Fitting a nanobody to a strand and a helix of a bacterial protein

The surface this nanobody covers is formed by a β-strand and a neighboring helix, with hydrophobic side chains between them and polar ones around the rim. It belongs to an unannotated bacterial protein, of which the sequence here may be one domain.

Target sequence: MSELDITVKDVSGAQRQEVTVPGNAAALKIIAALVNQMNLPVNSPDNTPMSYKFHHEETGRQIKDEMTLLEAGVSNGDSLRLVPEIVAG

Starting nanobody: QVQLVESGGGSVQAGGSLRLSCAASGTSYLIFAFGWFRQAPGKEREGVAALVIFDGKTYYADSVKGRFTVSLDNAKNTVYLQMNSLKPEDTALYYCAAITWESDNPLDKGYPTYWGQGTQVTVSA

Computed backbone of the complex, before any changes:
Amino acid sequence: MSELDITVKDVSGAQRQEVTVPGNAAALKIIAALVNQMNLPVNSPDNTPMSYKFHHEETGRQIKDEMTLLEAGVSNGDSLRLVPEIVAG
Amino acid sequence: QVQLVESGGGSVQAGGSLRLSCAASGTSYLIFAFGWFRQAPGKEREGVAALVIFDGKTYYADSVKGRFTVSLDNAKNTVYLQMNSLKPEDTALYYCAAITWESDNPLDKGYPTYWGQGTQVTVSA
Repeated sequence: MSELDITVKDVSGAQRQEVTVPGNAAALKIIAALVNQMNLPVNSPDNTPMSYKFHHEETGRQIKDEMTLLEAGVSNGDSLRLVPEIVAG
Repeated sequence: QVQLVESGGGSVQAGGSLRLSCAASGTSYLIFAFGWFRQAPGKEREGVAALVIFDGKTYYADSVKGRFTVSLDNAKNTVYLQMNSLKPEDTALYYCAAITWESDNPLDKGYPTYWGQGTQVTVSA
């Protein structure tokens, strides 16, 4: 399966990382690995759990957790933003 | 490139403990799992312990289950192997490994993409 070279940004733009990922891995698994590797917070400041979603800058669309990046139309050189969402819990 | 640097190896008597560390650096590939492997003289490299980042699930070879514990300190990007109740048959060169793709069997020596240089563990009777 093809590898993808992408730029990953946090929502603030303060963290930016260029990484190579497998294009056939589910977005959820890539997100979990990135949250770990970029040391992103998993709780909001008021201690509420958060999850992250990929936003594909080139299409303006959120990538569903179960989709692969290739299925979502991500190409080499594309930018993905990790946007936190509060988890109901 | 992912660079892996092991430390913590040494010589101990049977029944002793050691803690191995593996510091990961480099950000060109996304790491999905870390593994510890070992190779004794004249034997094939074998999986010892592994940790999958997505769900935190850990895997152990039967020969070390209950004695060894793998863990991850994500703030330091460091994976550990705590080795308790060491036996002479645990004597080997221990390697840290990074898996940069999805793996359902992270103890298989064919899955890691990057390997450390290894740290020697010697257990005397």

Residues are numbered sequentially along each chain, without an antibody scheme. At the start, binder S28 and L30 in CDR1 form backbone hydrogen bonds with target T20 on the strand, while binder L30 and F32 supply hydrophobic packing. Binder I53 and F54 in CDR2 rest on the helix, and E102 in CDR3 forms a salt bridge with target K29.

All structures and rankings here come from prediction, with no affinity measured. Each design is made from the best so far, called the working design, and compared with it.

What does W101R in CDR3 do? It is expected to enhance affinity and enters the working design. The tryptophan only grazes target P22, and the arginine has no consistent partner on the target. A large hydrophobic ring gives way to a charge at the edge of the interface, but the contacts do not explain the gain.

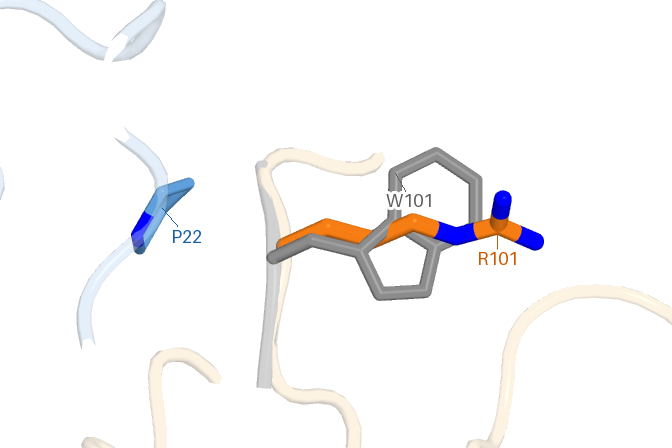
W101R beside target P22, with the old side chain gray, the new one orange and target residues blue. The close-ups each come from a single predicted structure, whose polar contacts are dashed; the text follows the consensus of the predictions, so the two can differ.

How does F32Y in CDR1 fare? It ranks far worse. Binder F32 lies against target P22, A25, K29 and I30, whereas the tyrosine variant cannot be placed reliably on the target. Tyrosine differs only by a hydroxyl, so a reasonable inference is that this largely nonpolar patch has no suitable place for a polar group.

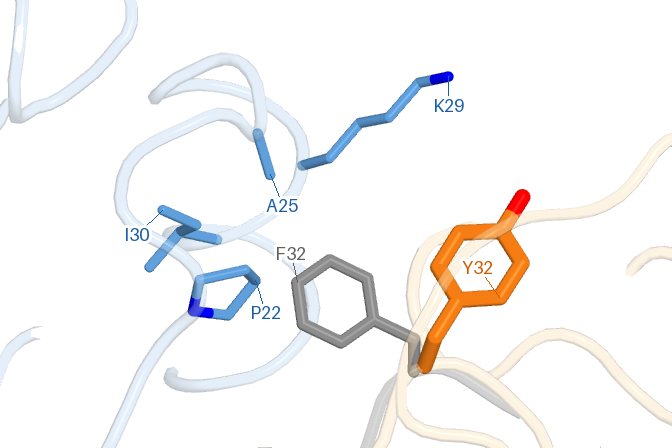
F32Y laid onto the earlier design's pose, with target P22, A25, K29 and I30.

What follows from Y29S/F54S? Predicted affinity is lower. In the working design, binder Y29 hydrogen bonds to target E3 and lies against E3 and T20, while binder F54 covers target L28, K29 and A32. Both serines merely brush the surface, and the backbone hydrogen bonds from binder positions 29 and 31 to target Q37 disappear. Losing ring surface is a plausible cause, though this pair cannot show which substitution matters more.

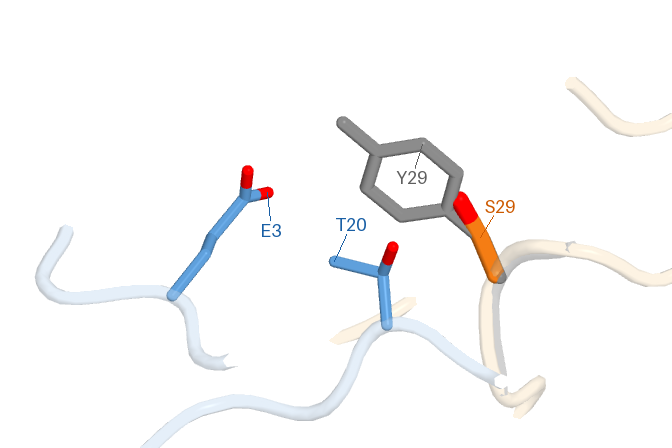
Y29S with target E3 and T20.

What happens with F32H? This design ranks worse. Histidine keeps none of the phenylalanine's steady contacts with target P22, A25, K29 and I30, and binder L30 also loses touch with target Q37. The ring is still aromatic but much more polar, which again suggests that the patch prefers a hydrocarbon side chain.

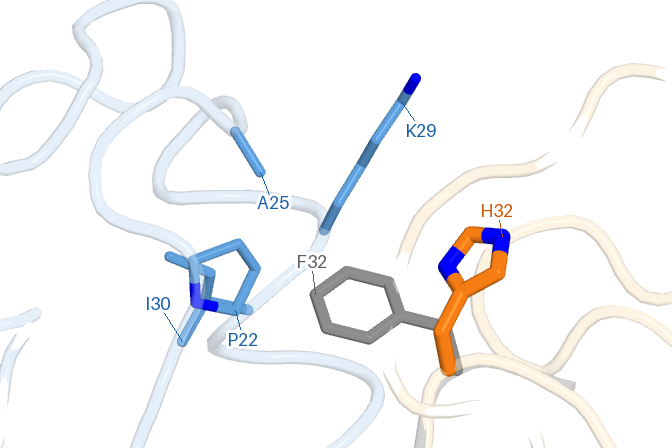
F32H among target P22, A25, K29 and I30.

How does S28F/L30M compare? It is expected to reduce affinity greatly. Both original residues hydrogen bond to the backbone of target T20, and binder L30 also fits among target V21, I30, A33, L34 and Q37. The variant has no dependable predicted placement, so its contacts are unknown. A bulky ring and a longer, more flexible side chain arrive together at the strand pairing, and either could disturb it.

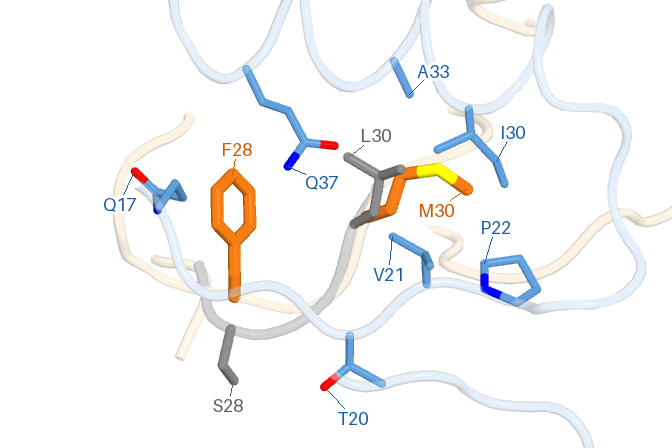
S28F/L30M with target Q17, T20, V21, P22, I30, A33 and Q37.

What is the effect of F54I in CDR2? Predicted affinity is much lower. The phenylalanine spreads across target L28, K29 and A32, but with isoleucine the arrangement of the complex becomes uncertain. Since both are hydrophobic, shape may be the issue: a flat ring can lie along a helix in a way that a shorter, branched side chain may not.

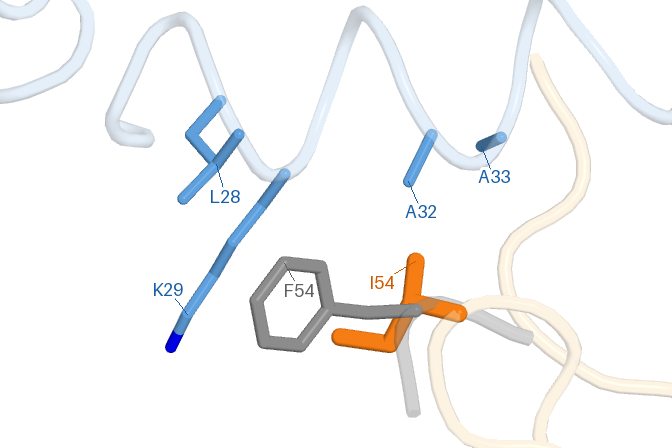
F54I beside target L28, K29, A32 and A33.

Where does L30V rank? It ranks about level with the working design, which keeps leucine. Valine preserves the backbone bond to target T20 and the contacts with V21 and L34, and picks up V19 while giving up I30, A33 and Q37. Elsewhere, binder E102 gains a hydrogen bond to the backbone of target A26. A smaller aliphatic residue seems to be accommodated by leaning more on the strand.

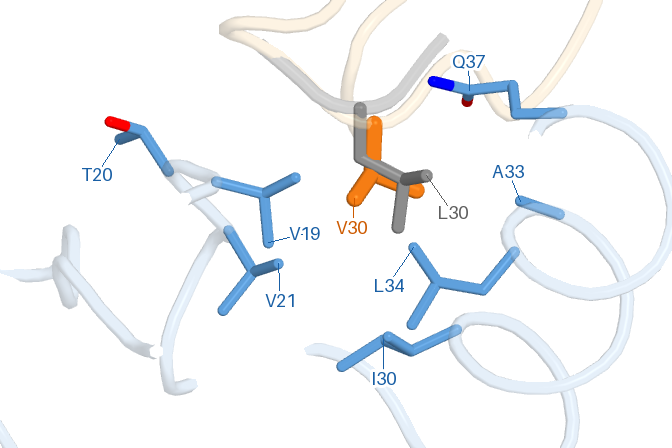
L30V with target V19, T20, V21, I30, A33, L34 and Q37.

How does S28Y/I53E turn out? It ranks far worse. Beforehand, binder S28 pairs with the backbone of target T20 and binder I53 rests against target N36; afterward, no trustworthy arrangement emerges. A large ring might disturb the strand pairing, or a new charge might sit poorly against the helix, but the two effects cannot be separated.

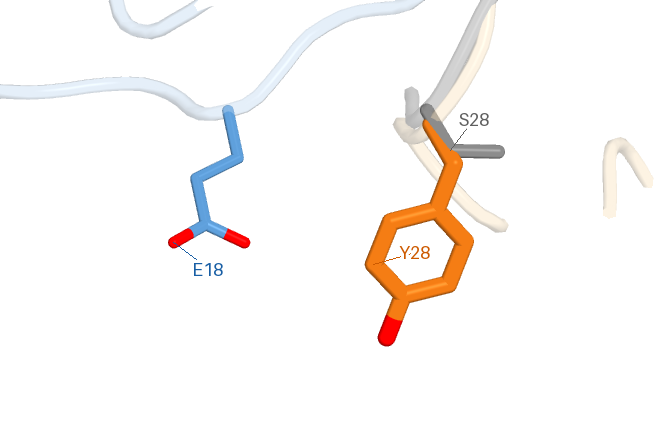
S28Y beside target E18.

What comes of V52T in CDR2? Predicted affinity is essentially unchanged, and valine stays. Neither side chain makes lasting contact with the target. Threonine has nearly the shape of valine, with a hydroxyl replacing a methyl, and that difference appears to matter little outside the contact surface.

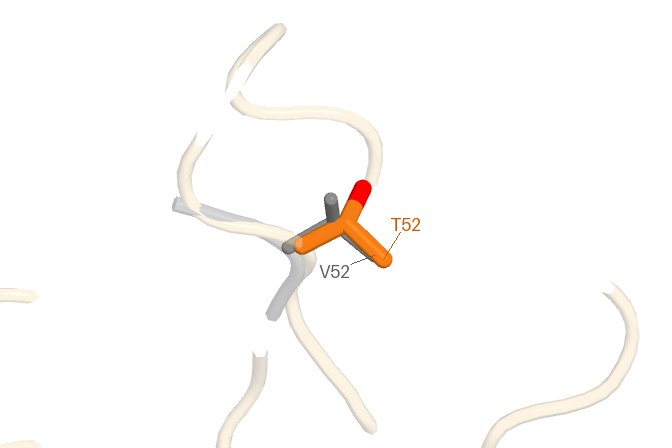
V52T, with no target residue close enough to be drawn.

What does Y29R/L30I bring? It ranks about the same and is not carried forward. Binder R29 replaces the tyrosine's hydrogen bond to target E3 with a salt bridge, keeping the contact with T20 and the backbone bond to Q37. The new isoleucine behaves like valine, touching target V19, V21 and L34 and holding the bond to T20. Binder F32 loses contact with target I30. The salt bridge yields no net gain, perhaps because charges at a rim are already well satisfied by water, or because the changes offset each other.

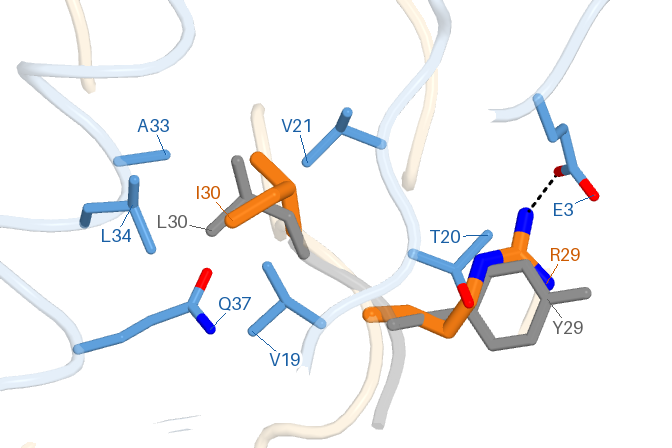
Y29R/L30I with target E3, V19, T20, V21, A33, L34 and Q37.

What does S28L do? It is expected to reduce affinity. Leucine keeps the serine's backbone hydrogen bond to target T20 and adds no packing, so the contacts do not account for the loss. A larger hydrophobic side chain may simply have nothing to bury itself against here, which would also fit the paired designs carrying phenylalanine or tyrosine at this position.

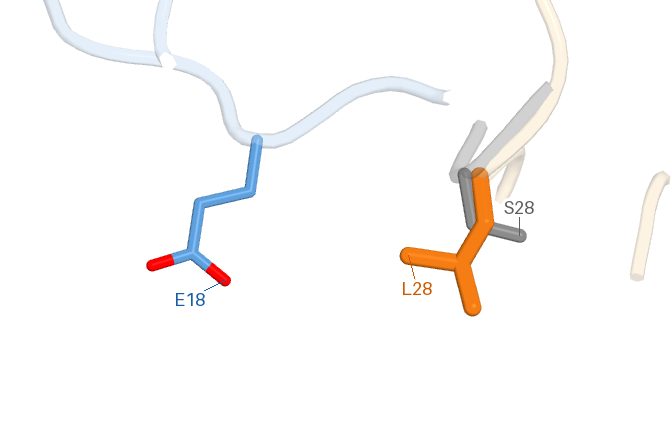
S28L beside target E18.

How does F54E fare? Predicted affinity is lower. Glutamate forms a salt bridge with target K29 and still touches A32, but it gives up the ring's contact with L28. Binder Y29 also loses its backbone bond to target Q37, and binder F32 its contact with target A25. A complementary charge apparently cannot replace a broad ring on this face of the helix.

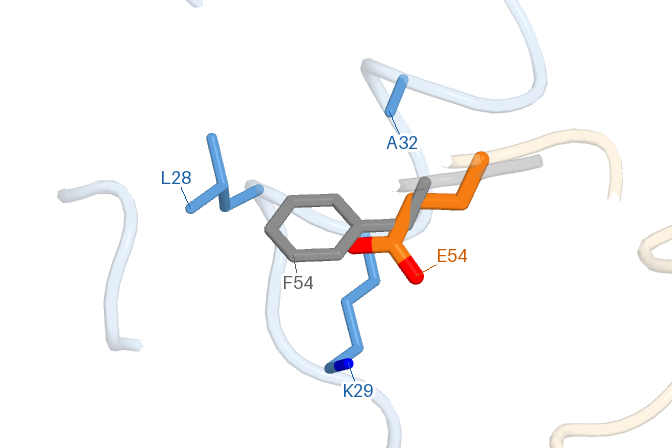
F54E with target L28, K29 and A32.

What follows from F54W/E102D? This design ranks better, and both substitutions join the working design. Tryptophan lies against target K29, where phenylalanine spans L28, K29 and A32. Aspartate, one methylene shorter than glutamate, keeps the salt bridge and packing with target K29 but no longer reaches A25. A wide ring beside the lysine's hydrocarbon stem and a short acid at its charged tip may suit it well, although neither substitution can be credited alone.

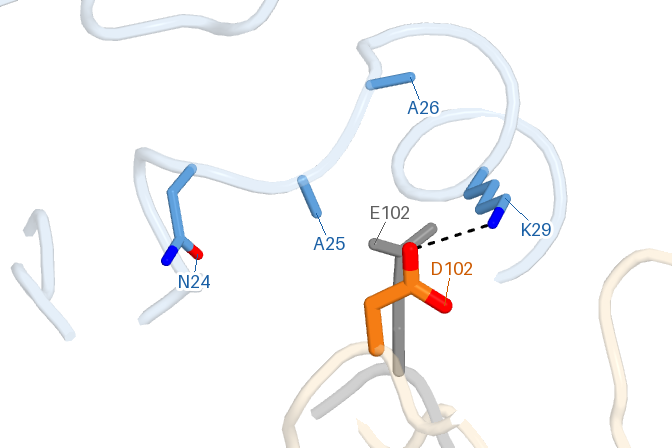
E102D with target N24, A25, A26 and K29.

Where does Y29S/L30Y rank? It ranks far worse. Serine gives up the hydrogen bonds of binder Y29 to target E3 and Q37 and only skims the surface. The new binder Y30 holds the backbone bond to target T20 and contacts with V21, I30 and A33, but trades L34 and Q37 for P22. Meanwhile binder F32 loses target P22, A25 and K29. This suggests that the ring is too large for the leucine's space and crowds its neighbor, though the serine may contribute too.

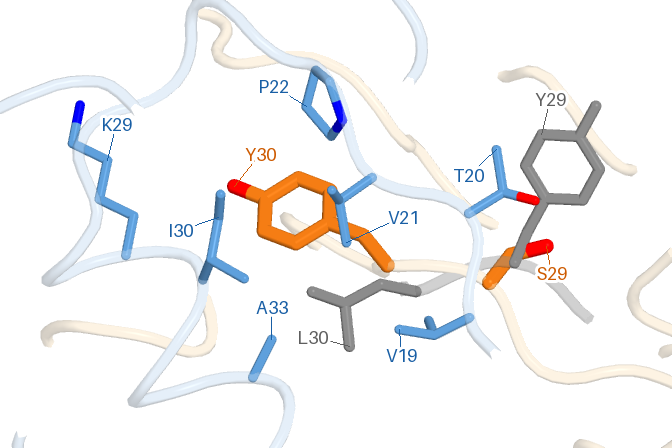
Y29S/L30Y with target V19, T20, V21, P22, K29, I30 and A33.

What is the effect of T100V/R101Y in CDR3? The pair is expected to reduce affinity. Threonine and valine both just graze target P22, while arginine brushes target M1 and P22 and tyrosine only P22. Such faint contacts explain little. Both substitutions make the edge of the interface less polar, so the result, like that of W101R, hints at a preference for polar residues there.

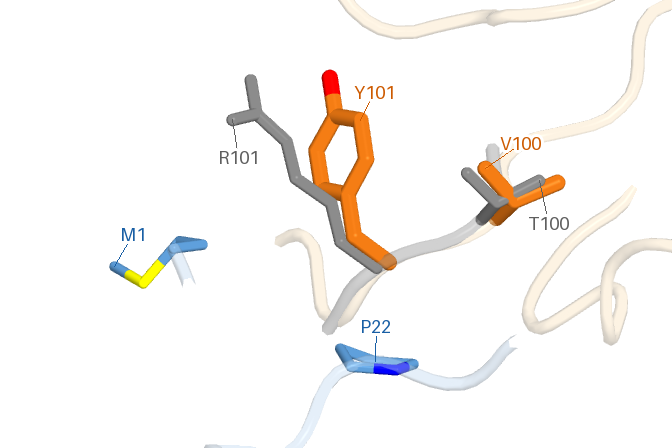
T100V/R101Y with target M1 and P22.

What happens with F32L? Predicted affinity is higher, and leucine enters the working design. Of the phenylalanine's partners, target P22, A25, K29 and I30, it retains only P22, while binder I53 gains a contact with target A33. A smaller side chain that is still nonpolar may let CDR2 settle closer to the helix. Alongside the tyrosine and histidine results, this suggests that hydrophobic character matters more here than an aromatic ring.

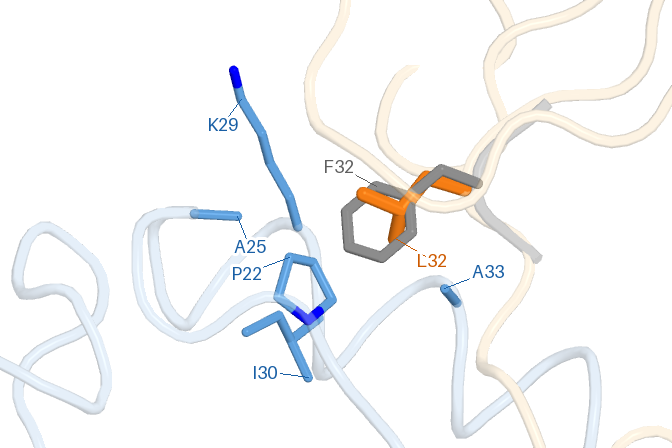
F32L with target P22, A25, K29, I30 and A33.

How does I31P in CDR1 compare? It ranks far worse. Binder I31 hydrogen bonds through its backbone to target Q37, whereas proline only brushes target P22, and the nanobody shifts. Backbone bonds from binder T27 to target Q17 and from binder Y29 to target Q37 also vanish, as does the tyrosine's contact with target E3. New contacts of binder S28, L32 and N74 with target V19, A25 and Q37, respectively, do not compensate. Proline lacks an amide hydrogen and restricts the backbone, either of which could undo this network.

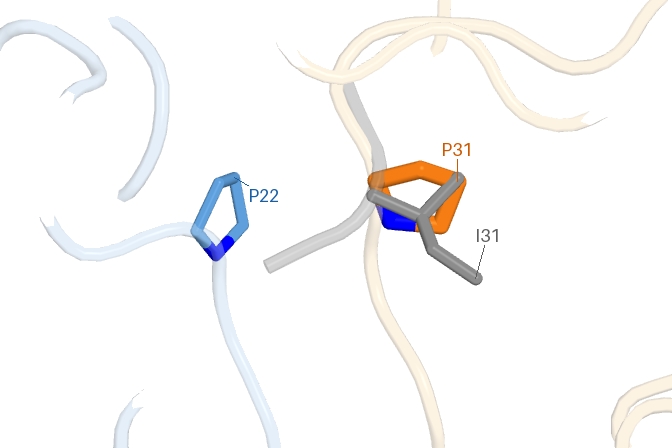
I31P beside target P22, with the old binder laid onto the new pose.

What does Y29S do on its own? Predicted affinity is about the same, and tyrosine stays. Serine gives up the packing against target E3 and T20 and the backbone bond to Q37, and binder T27 loses its bond to target Q17. These contacts seem dispensable here. That points to F54S and L30Y as the likelier causes of the losses when paired with Y29S, although the working design has changed since those comparisons.

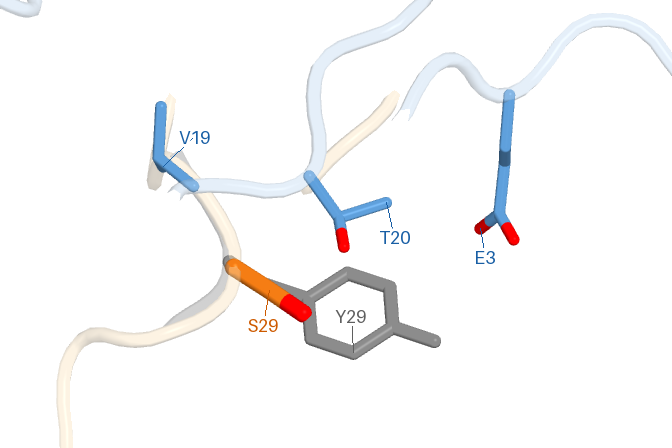
Y29S with target E3, V19 and T20.

The best design overall carries F32L/F54W/W101R/E102D. It ranks far better than the starting nanobody, and its interface is predicted with confidence.

Final nanobody: QVQLVESGGGSVQAGGSLRLSCAASGTSYLILAFGWFRQAPGKEREGVAALVIWDGKTYYADSVKGRFTVSLDNAKNTVYLQMNSLKPEDTALYYCAAITRDSDNPLDKGYPTYWGQGTQVTVSA

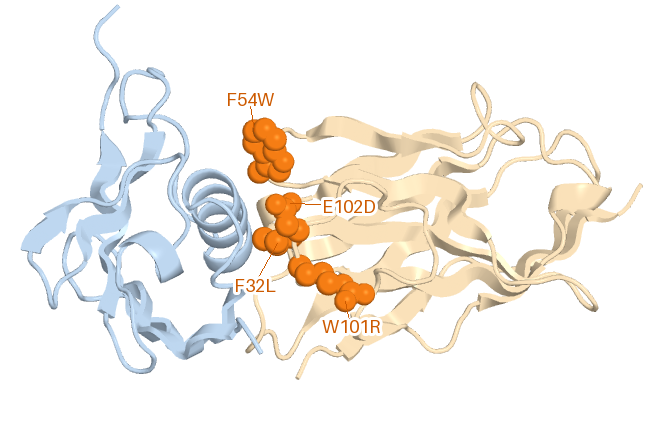
The whole final complex, with the target pale blue, the binder pale orange and the side chains that differ from the start as orange spheres.

Against this target, the predictions favor a CDR1 backbone that pairs with target T20 through binder positions 28 and 30 and reaches target Q37 through position 31. Binder position 28 does best with its small serine. Position 30 suits an aliphatic side chain between strand and helix, with leucine, valine and probably isoleucine all serving, and position 32 suits a nonpolar one, leucine ahead of phenylalanine. On the helix, the favored arrangement is a large aromatic ring at binder position 54 and an acid at 102, both engaging target K29. Arginine is preferred at the peripheral binder position 101, while 29 and 52 tolerate the changes tried.

The predictions argue against proline at binder position 31, polar rings at 32, bulky residues at 28 and nonaromatic replacements at 54. A large ring at 30 also looks unfavorable, though that evidence comes from a paired substitution.